Student: The target is a bacterial cohesin domain-containing protein: MKTFRHLIILVPILLMFSCDNEIPEEDVFDNPLDEEEVPYETPALTFYPIEIETNAGGSFPVEVFVLGVENMSGSYVRFSFDKARLQVVSVNVGSFFTDAEQAPVFISEVDGTNGLIDINTSFLGSDSVSVSGTGSLAEIVFTALSAGNSTLSFDDASELVDKDDQTIEIKGFGEGLISAN

The starting design is a 71-residue minibinder: PSDEELVDAAVEYHRRYPGVIRPVRVQGEPYLIFVLRRDGELVRAYLRDPGETRRAMFHLTVEYVADLLRQ

Modelled complex:
């Protein structure tokens, strides 16, 4: 995977937009991983930033991104992390769902013993609620417990569904790289 | 599959693998949960808003489902 800017940049950009207010909405909801510029067939799952450099003991956010999905009404994401090197601090719903007319049900589960995270998101109720495009499904904050490299990897059991609970084929999976010094 | 097909599948699954269909709370809101087991480790569940006609599948751990059912 190529080196990307840390997820911290996304947080400062959002805060600077809120504080600056010079160009409202610009880049606040824009996706840095437009589907026409990614190396994956879409729809795909990936991590953003794809590569992160941090210090041992440091905390850093990583986002799970969906790329180029249409009419998604629910998602199940499972991915692995190096349990010896990373500890999960939090898991929060991503901004991909802010365009929807209702908040989704969001359920995250962390298995620190096996280094697994399960994230379920779905709209309930209305037949027409779905989201299309590219964006963040979830934000995970990790702490790097020790120096070294580790990989974030999606499980192929991950599943996207449309409003009829029909599977949307995932055509690509990116990996995440965490380098702690 | 249609909502009716998913409900029928859940009912048939629960006949073979006894589970529960009952109200639970998720994020403070009441839902009905339909539980399917998959190889004992991964549980697919259907959550339904009692005032709505649609359900969604969830891939939940056995422990999380057990916690919901102990509410």
């Amino acid at each position: 995977m190529k080196t990307f800017r840390h997820l911290i940049i996304l947080v400062p950009i959002l805060l600077m937009f809120s504080c600056d207010n010079e160009i409202p909405e610009e880049d606040v909801f824009d996706n840095p991983l437009d589907e026409e510029e990614v190396p994956y067939e879409t729809p795909a799952l990936t991590f953003y930033p794809i590569e992160i450099e941090t210090n041992a003991g440091g905390s850093f956010p990583v986002e799970v991104f969906v790329l180029g999905v249409e009419n998604m009404s629910g998602s199940y994401v499972r991915f692995s992390f190096d349990k010896a090197r990373l500890q999960v601090v939090s898991v929060n719903v991503g901004s991909f769902f802010t365009d929807a007319e209702q908040a989704p049900v969001f359920i995250s589960e962390v298995d620190g013993t096996n280094g697994l995270i399960d994230i379920n998101t779905s709209f309930l109720g209305s037949d027409s609620v779905s989201v299309s495009g590219t964006g963040s499904l979830a934000e995970i904050v990790f702490t790097a417990l020790s120096a070294g490299n580790s990989t974030l990897s999606f499980d192929d059991a991950s599943e996207l569904v449309d409003k009829d609970d029909q599977t949307i084929e995932i055509k690509g999976f990116g990996e995440g790289l965490i380098s702690a010094n | 599959p249609s909502d009716e097909e998913l409900v029928d599948a859940a009912v048939e699954y629960h006949r073979r693998y006894p589970g529960v269909i009952r109200p639970v709370r998720v994020q403070g809101e009441p839902y009905l949960i339909f539980v399917l087991r998959r190889d004992g480790e991964l549980v697919r569940a259907y959550l339904r808003d009692p005032g709505e006609t649609r359900r969604a599948m969830f891939h939940l751990t056995v422990e999380y489902v057990a916690d919901l059912l102990r509410q």

How does it sit?

Tutor: Every structure and effect here rests on a computer prediction of the interface, not on measurement. The binder's fourth strand makes backbone hydrogen bonds from His59 and Thr61 to target Asn120 and Glu109. Binder Val26, Tyr31, Phe58, Leu60 and Tyr64 cover a hydrophobic patch formed by target Val105, Ile107 and Leu124.

Student: What do the binder mutations L32V and D67R do?

Tutor: Computed binding goes down. Neither Leu32 in strand 2 nor Asp67 in helix 2 had a steady target contact, and the candidate cannot be placed reliably, so contacts don't explain the loss.

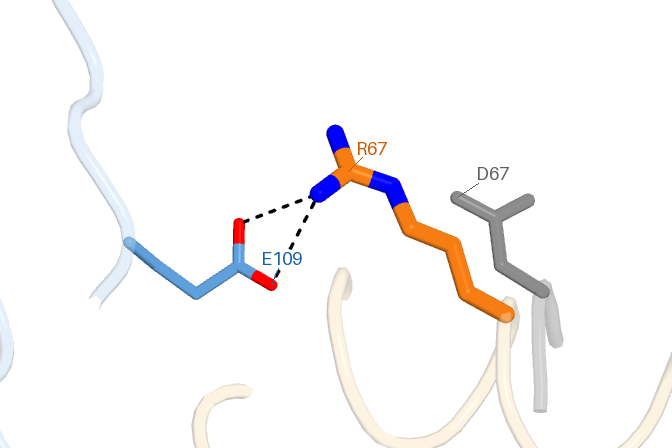
D67R near target Glu109, with the old side chain gray, the new one orange and target residues blue. Here and below, any dashes link polar atoms that lie close in one sampled model; the description keeps to bonds found in a majority of the models.

Student: What about L47Y, D49E and L60R?

Tutor: This is a poorer predicted binder, with an uncertain placement. Binder Leu47 and Asp49 only grazed the target, while Leu60 lay against target Ile107 and Asn120. A charged arginine may suit that spot badly, though its effect isn't isolated.

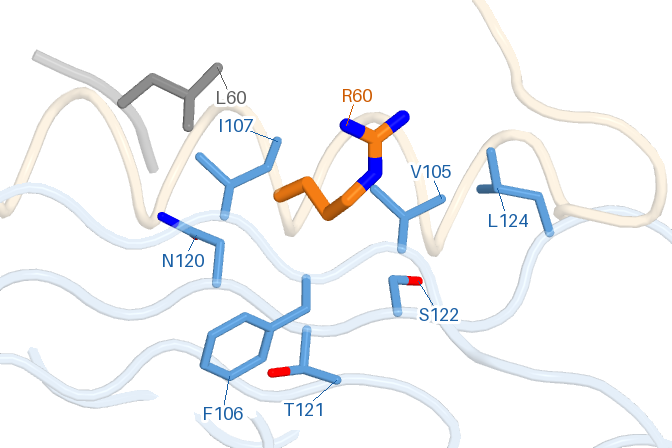
L60R overlaid on the parent's pose, near target Ile107 and Asn120.

Student: And I21W, Q27N and D49A?

Tutor: Predicted affinity increases greatly, and this becomes the parent sequence. Among these binder loop positions, 21 still has no steady contact, the shorter Asn27 keeps the hydrogen bond to target Phe106's backbone, and Ala49 gives up a faint contact with target Leu124. None of that clearly explains the gain.

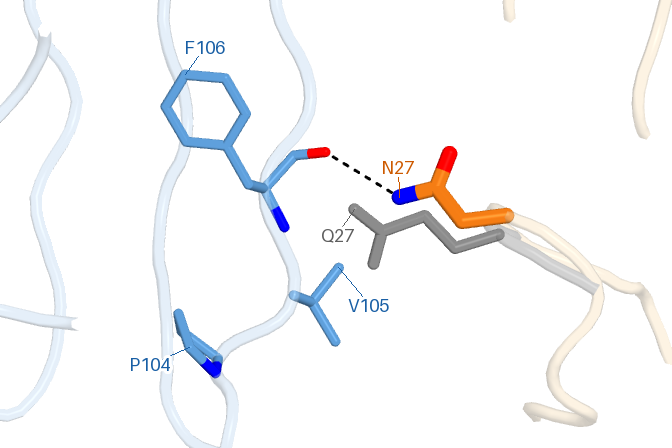
Q27N beside target Pro104, Val105 and Phe106.

Student: How do Y31I, Y46L and M57Y fare?

Tutor: Computed binding is about level, so the parent stays. Binder Ile31 only brushes target Val105 and Leu124, where tyrosine packed. Binder Leu46 loses a light touch on target Asp165, while Tyr57 rests more fully against it. These shifts may cancel.

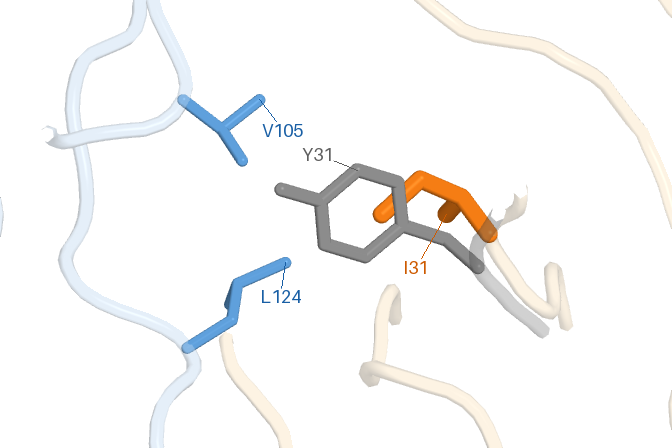
Y31I beside target Val105 and Leu124.

Student: What happens with F58D and H59N?

Tutor: They are predicted to destabilize the complex severely, leaving no dependable pose. Binder Phe58 covered target Val105, Ile107 and Leu124, while His59 touched target Tyr76 and hydrogen-bonded to Glu159. Burying aspartate on a hydrophobic patch is probably costly, and asparagine may not replace histidine's ring.

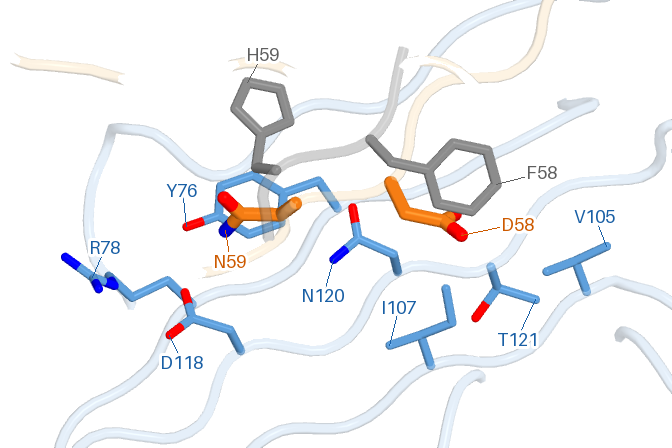
F58D and H59N overlaid on the parent's pose, near target Tyr76, Val105, Ile107 and Asn120.

Student: And L47D with H59R?

Tutor: The candidate comes out far behind in the prediction, without a reliable placement. Binder Leu47, in strand 3, lay at the edge of target Ile107 and Leu124, where a charge may be unwelcome. Arginine could pair with target Glu159, but may fit histidine's place poorly.

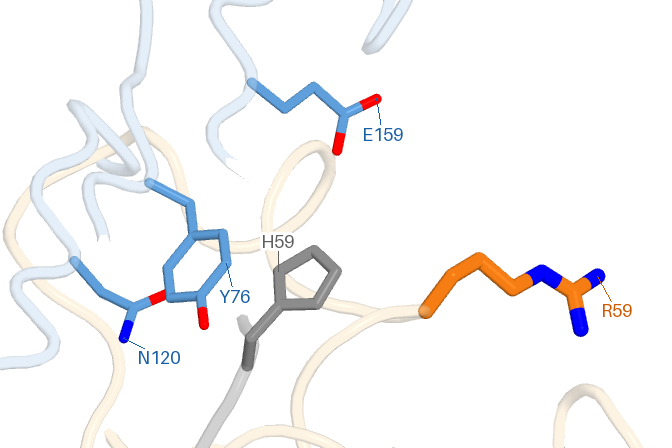
H59R overlaid on the parent's pose, near target Tyr76, Asn120 and Glu159.

Student: What about E41D, E52Q and R54K?

Tutor: Computed binding goes up, and all three loop mutations are carried forward. Binder Asp41 forms a salt bridge with target Arg78 that glutamate lacked, a plausible contributor. Binder Gln52 eases away from target Gly125, and position 54 moves from target Ser128 to Leu124.

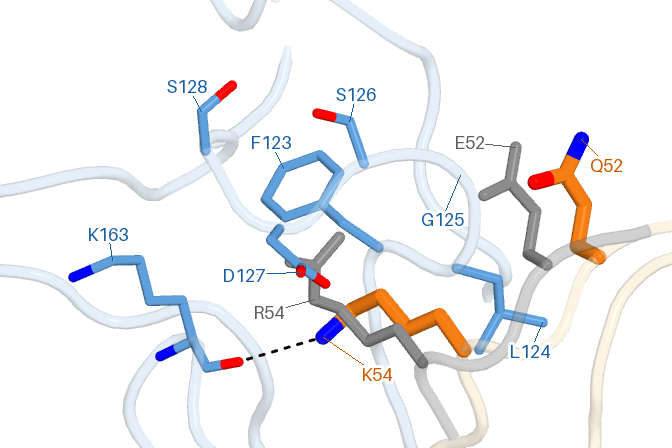
R54K and E52Q near target Leu124, Gly125 and Ser128.

Student: How about R48W, H59V and T61H?

Tutor: Predicted affinity decreases sharply. Binder positions 59 and 61 keep their backbone hydrogen bonds but lose the side-chain ones to target Glu159 and Glu109, and Trp48 loses a faint contact with target Leu124. New links from binder His61 to target Asp118 and binder Arg44 to target Glu159 apparently cannot compensate.

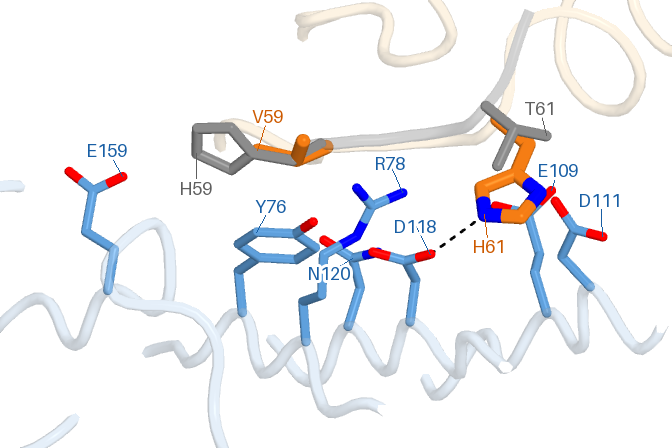
T61H and H59V near target Tyr76, Glu109, Asp118 and Glu159.

Student: And H14N, K54R and D67R?

Tutor: Predicted affinity is essentially unchanged, and the parent stays. Binder Arg54 trades packing against target Leu124 for a hydrogen bond to the Phe123 backbone. The two helix positions make no steady contact. D67R seems tolerated here, which casts suspicion on L32V earlier.

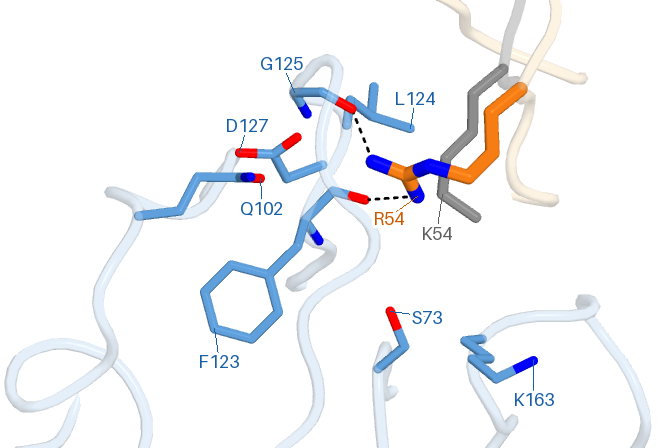
K54R near target Phe123 and Leu124.

Student: What do V26K and D41A do?

Tutor: They give a much poorer predicted binder. Binder Ala41 cannot form the salt bridge to target Arg78. In strand 1, Lys26 still meets target Ile107 and adds Val105, but brings charge to a hydrophobic surface, and binder Asn27 loses its hydrogen bond. Either mutation could be responsible.

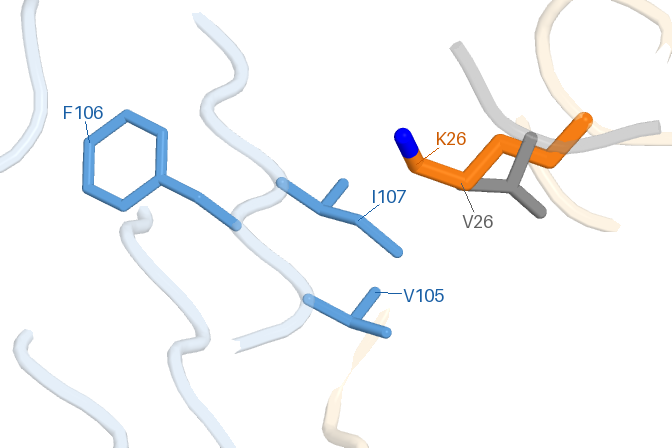
V26K beside target Val105, Phe106 and Ile107.

Student: What about E29R, V35A and K54R?

Tutor: The candidate comes out behind in the prediction. Binder Arg54 leaves target Leu124 and hydrogen-bonds to Ser73 and the backbones of Phe123 and Lys163, which looks favorable. Binder positions 29 and 35 have no steady target contact, so the cost may lie in how strand 2 supports the fold.

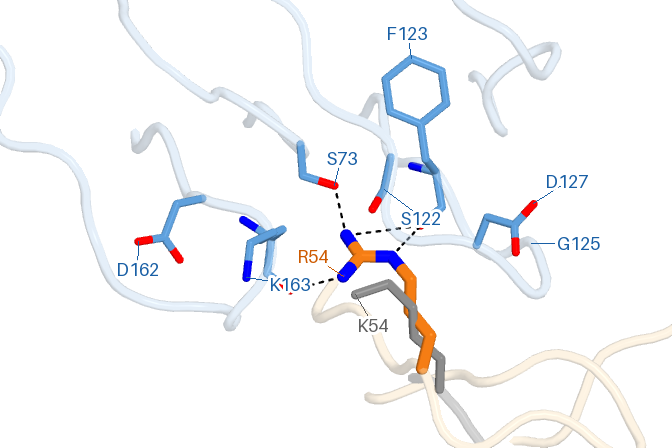
K54R near target Ser73, Phe123 and Lys163.

Student: And F58V, T61I and Y64E?

Tutor: Computed binding goes down steeply. Binder Val58 no longer reaches target Val105, Ile107 or Ser122, and Ile61 loses both hydrogen bonds to target Glu109. Binder Glu64 replaces aromatic packing with a negative charge beside that same glutamate. All three plausibly hurt.

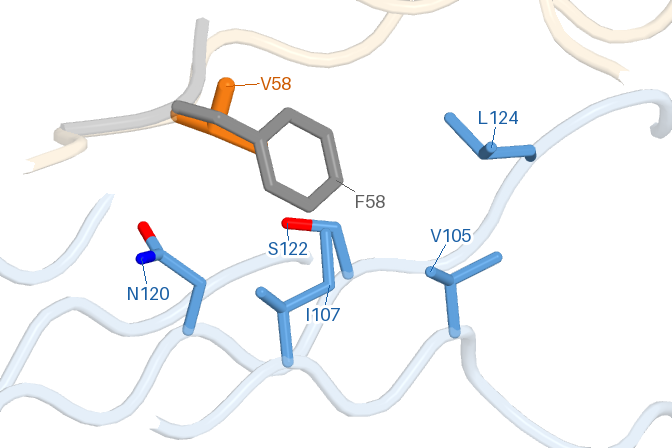
F58V near target Val105, Ile107, Asn120 and Ser122.

Student: How do L36E and K54R fare?

Tutor: They are predicted to stabilize the complex, and both enter the parent sequence. Binder Arg54 exchanges target Leu124 for hydrogen bonds to Ser73 and the Lys163 backbone. Binder Ala56 now covers that leucine, Arg55 pairs with target Asp165, and binder Leu42 meets target Tyr76. Binder position 36 has no steady contact either way, but given its mixed history, K54R cannot take sole credit.

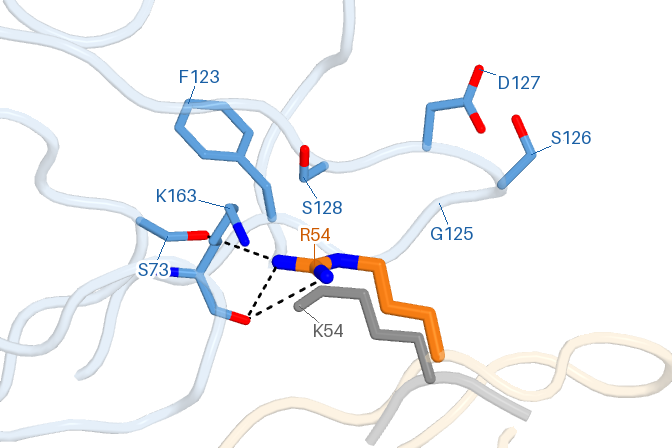
K54R near target Ser73 and Lys163.

Student: What happens with D41S, A56D and Y64F?

Tutor: Predicted affinity decreases greatly, and no trustworthy pose emerges. Serine lacks the charge that paired with target Arg78, aspartate puts a charge where alanine met target Leu124, and phenylalanine removes a hydroxyl near target Glu109. Their shares cannot be separated.

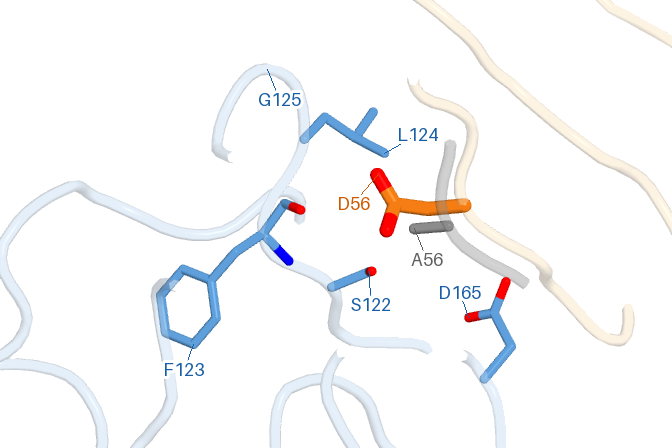
A56D near target Leu124 and Asp165.

Student: And M57H with Y64H?

Tutor: This is a poorer predicted binder. Binder His57 adds hydrogen bonds to target Glu159 and Asp165, but binder His64 loses target Ile107. Binder Arg54, Arg55 and Ala56 also lose their links to target Lys163, Asp165 and Leu124, respectively. The losses seem to outweigh the additions.

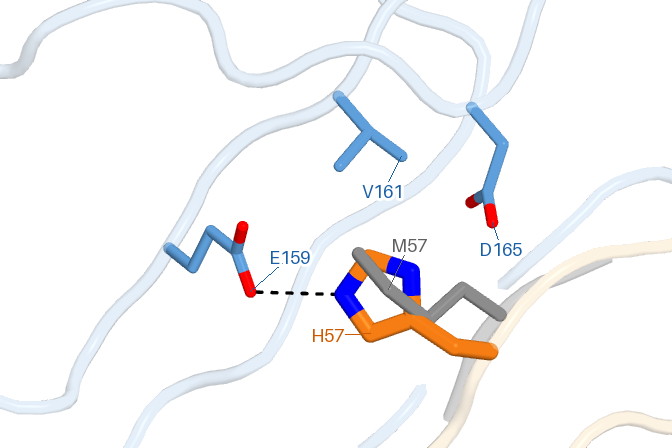
M57H beside target Glu159, Val161 and Asp165.

Student: Which design is best overall?

Tutor: The one carrying I21W, Q27N, L36E, E41D, D49A and E52Q, with position 54 back to arginine. It is a far better predicted binder than the start: PSDEELVDAAVEYHRRYPGVWRPVRVNGEPYLIFVERRDGDLVRAYLRAPGQTRRAMFHLTVEYVADLLRQ

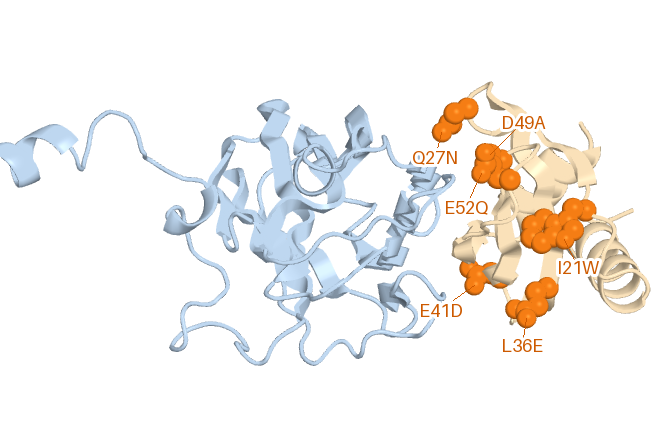
The final complex, with the target pale blue, the binder pale orange and side chains that differ from the start as orange spheres.

Student: So what does this target want from a binder?

Tutor: The predictions favor a fourth strand with a large hydrophobic side chain like Phe58 over target Val105 and Ile107, and with His59 and Thr61 hydrogen-bonding to target Glu159 and Glu109. Around it, they favor uncharged packing from binder Val26, Ala56, Leu60 and Tyr64. In the loops, they favor binder Asp41 opposite target Arg78, binder Arg55 opposite target Asp165, and a long basic residue at 54. These preferences are inferred from grouped mutations, but they argue against putting charge on the hydrophobic patch, shrinking binder Phe58, replacing binder His59 or Thr61, or setting an acid beside target Glu109.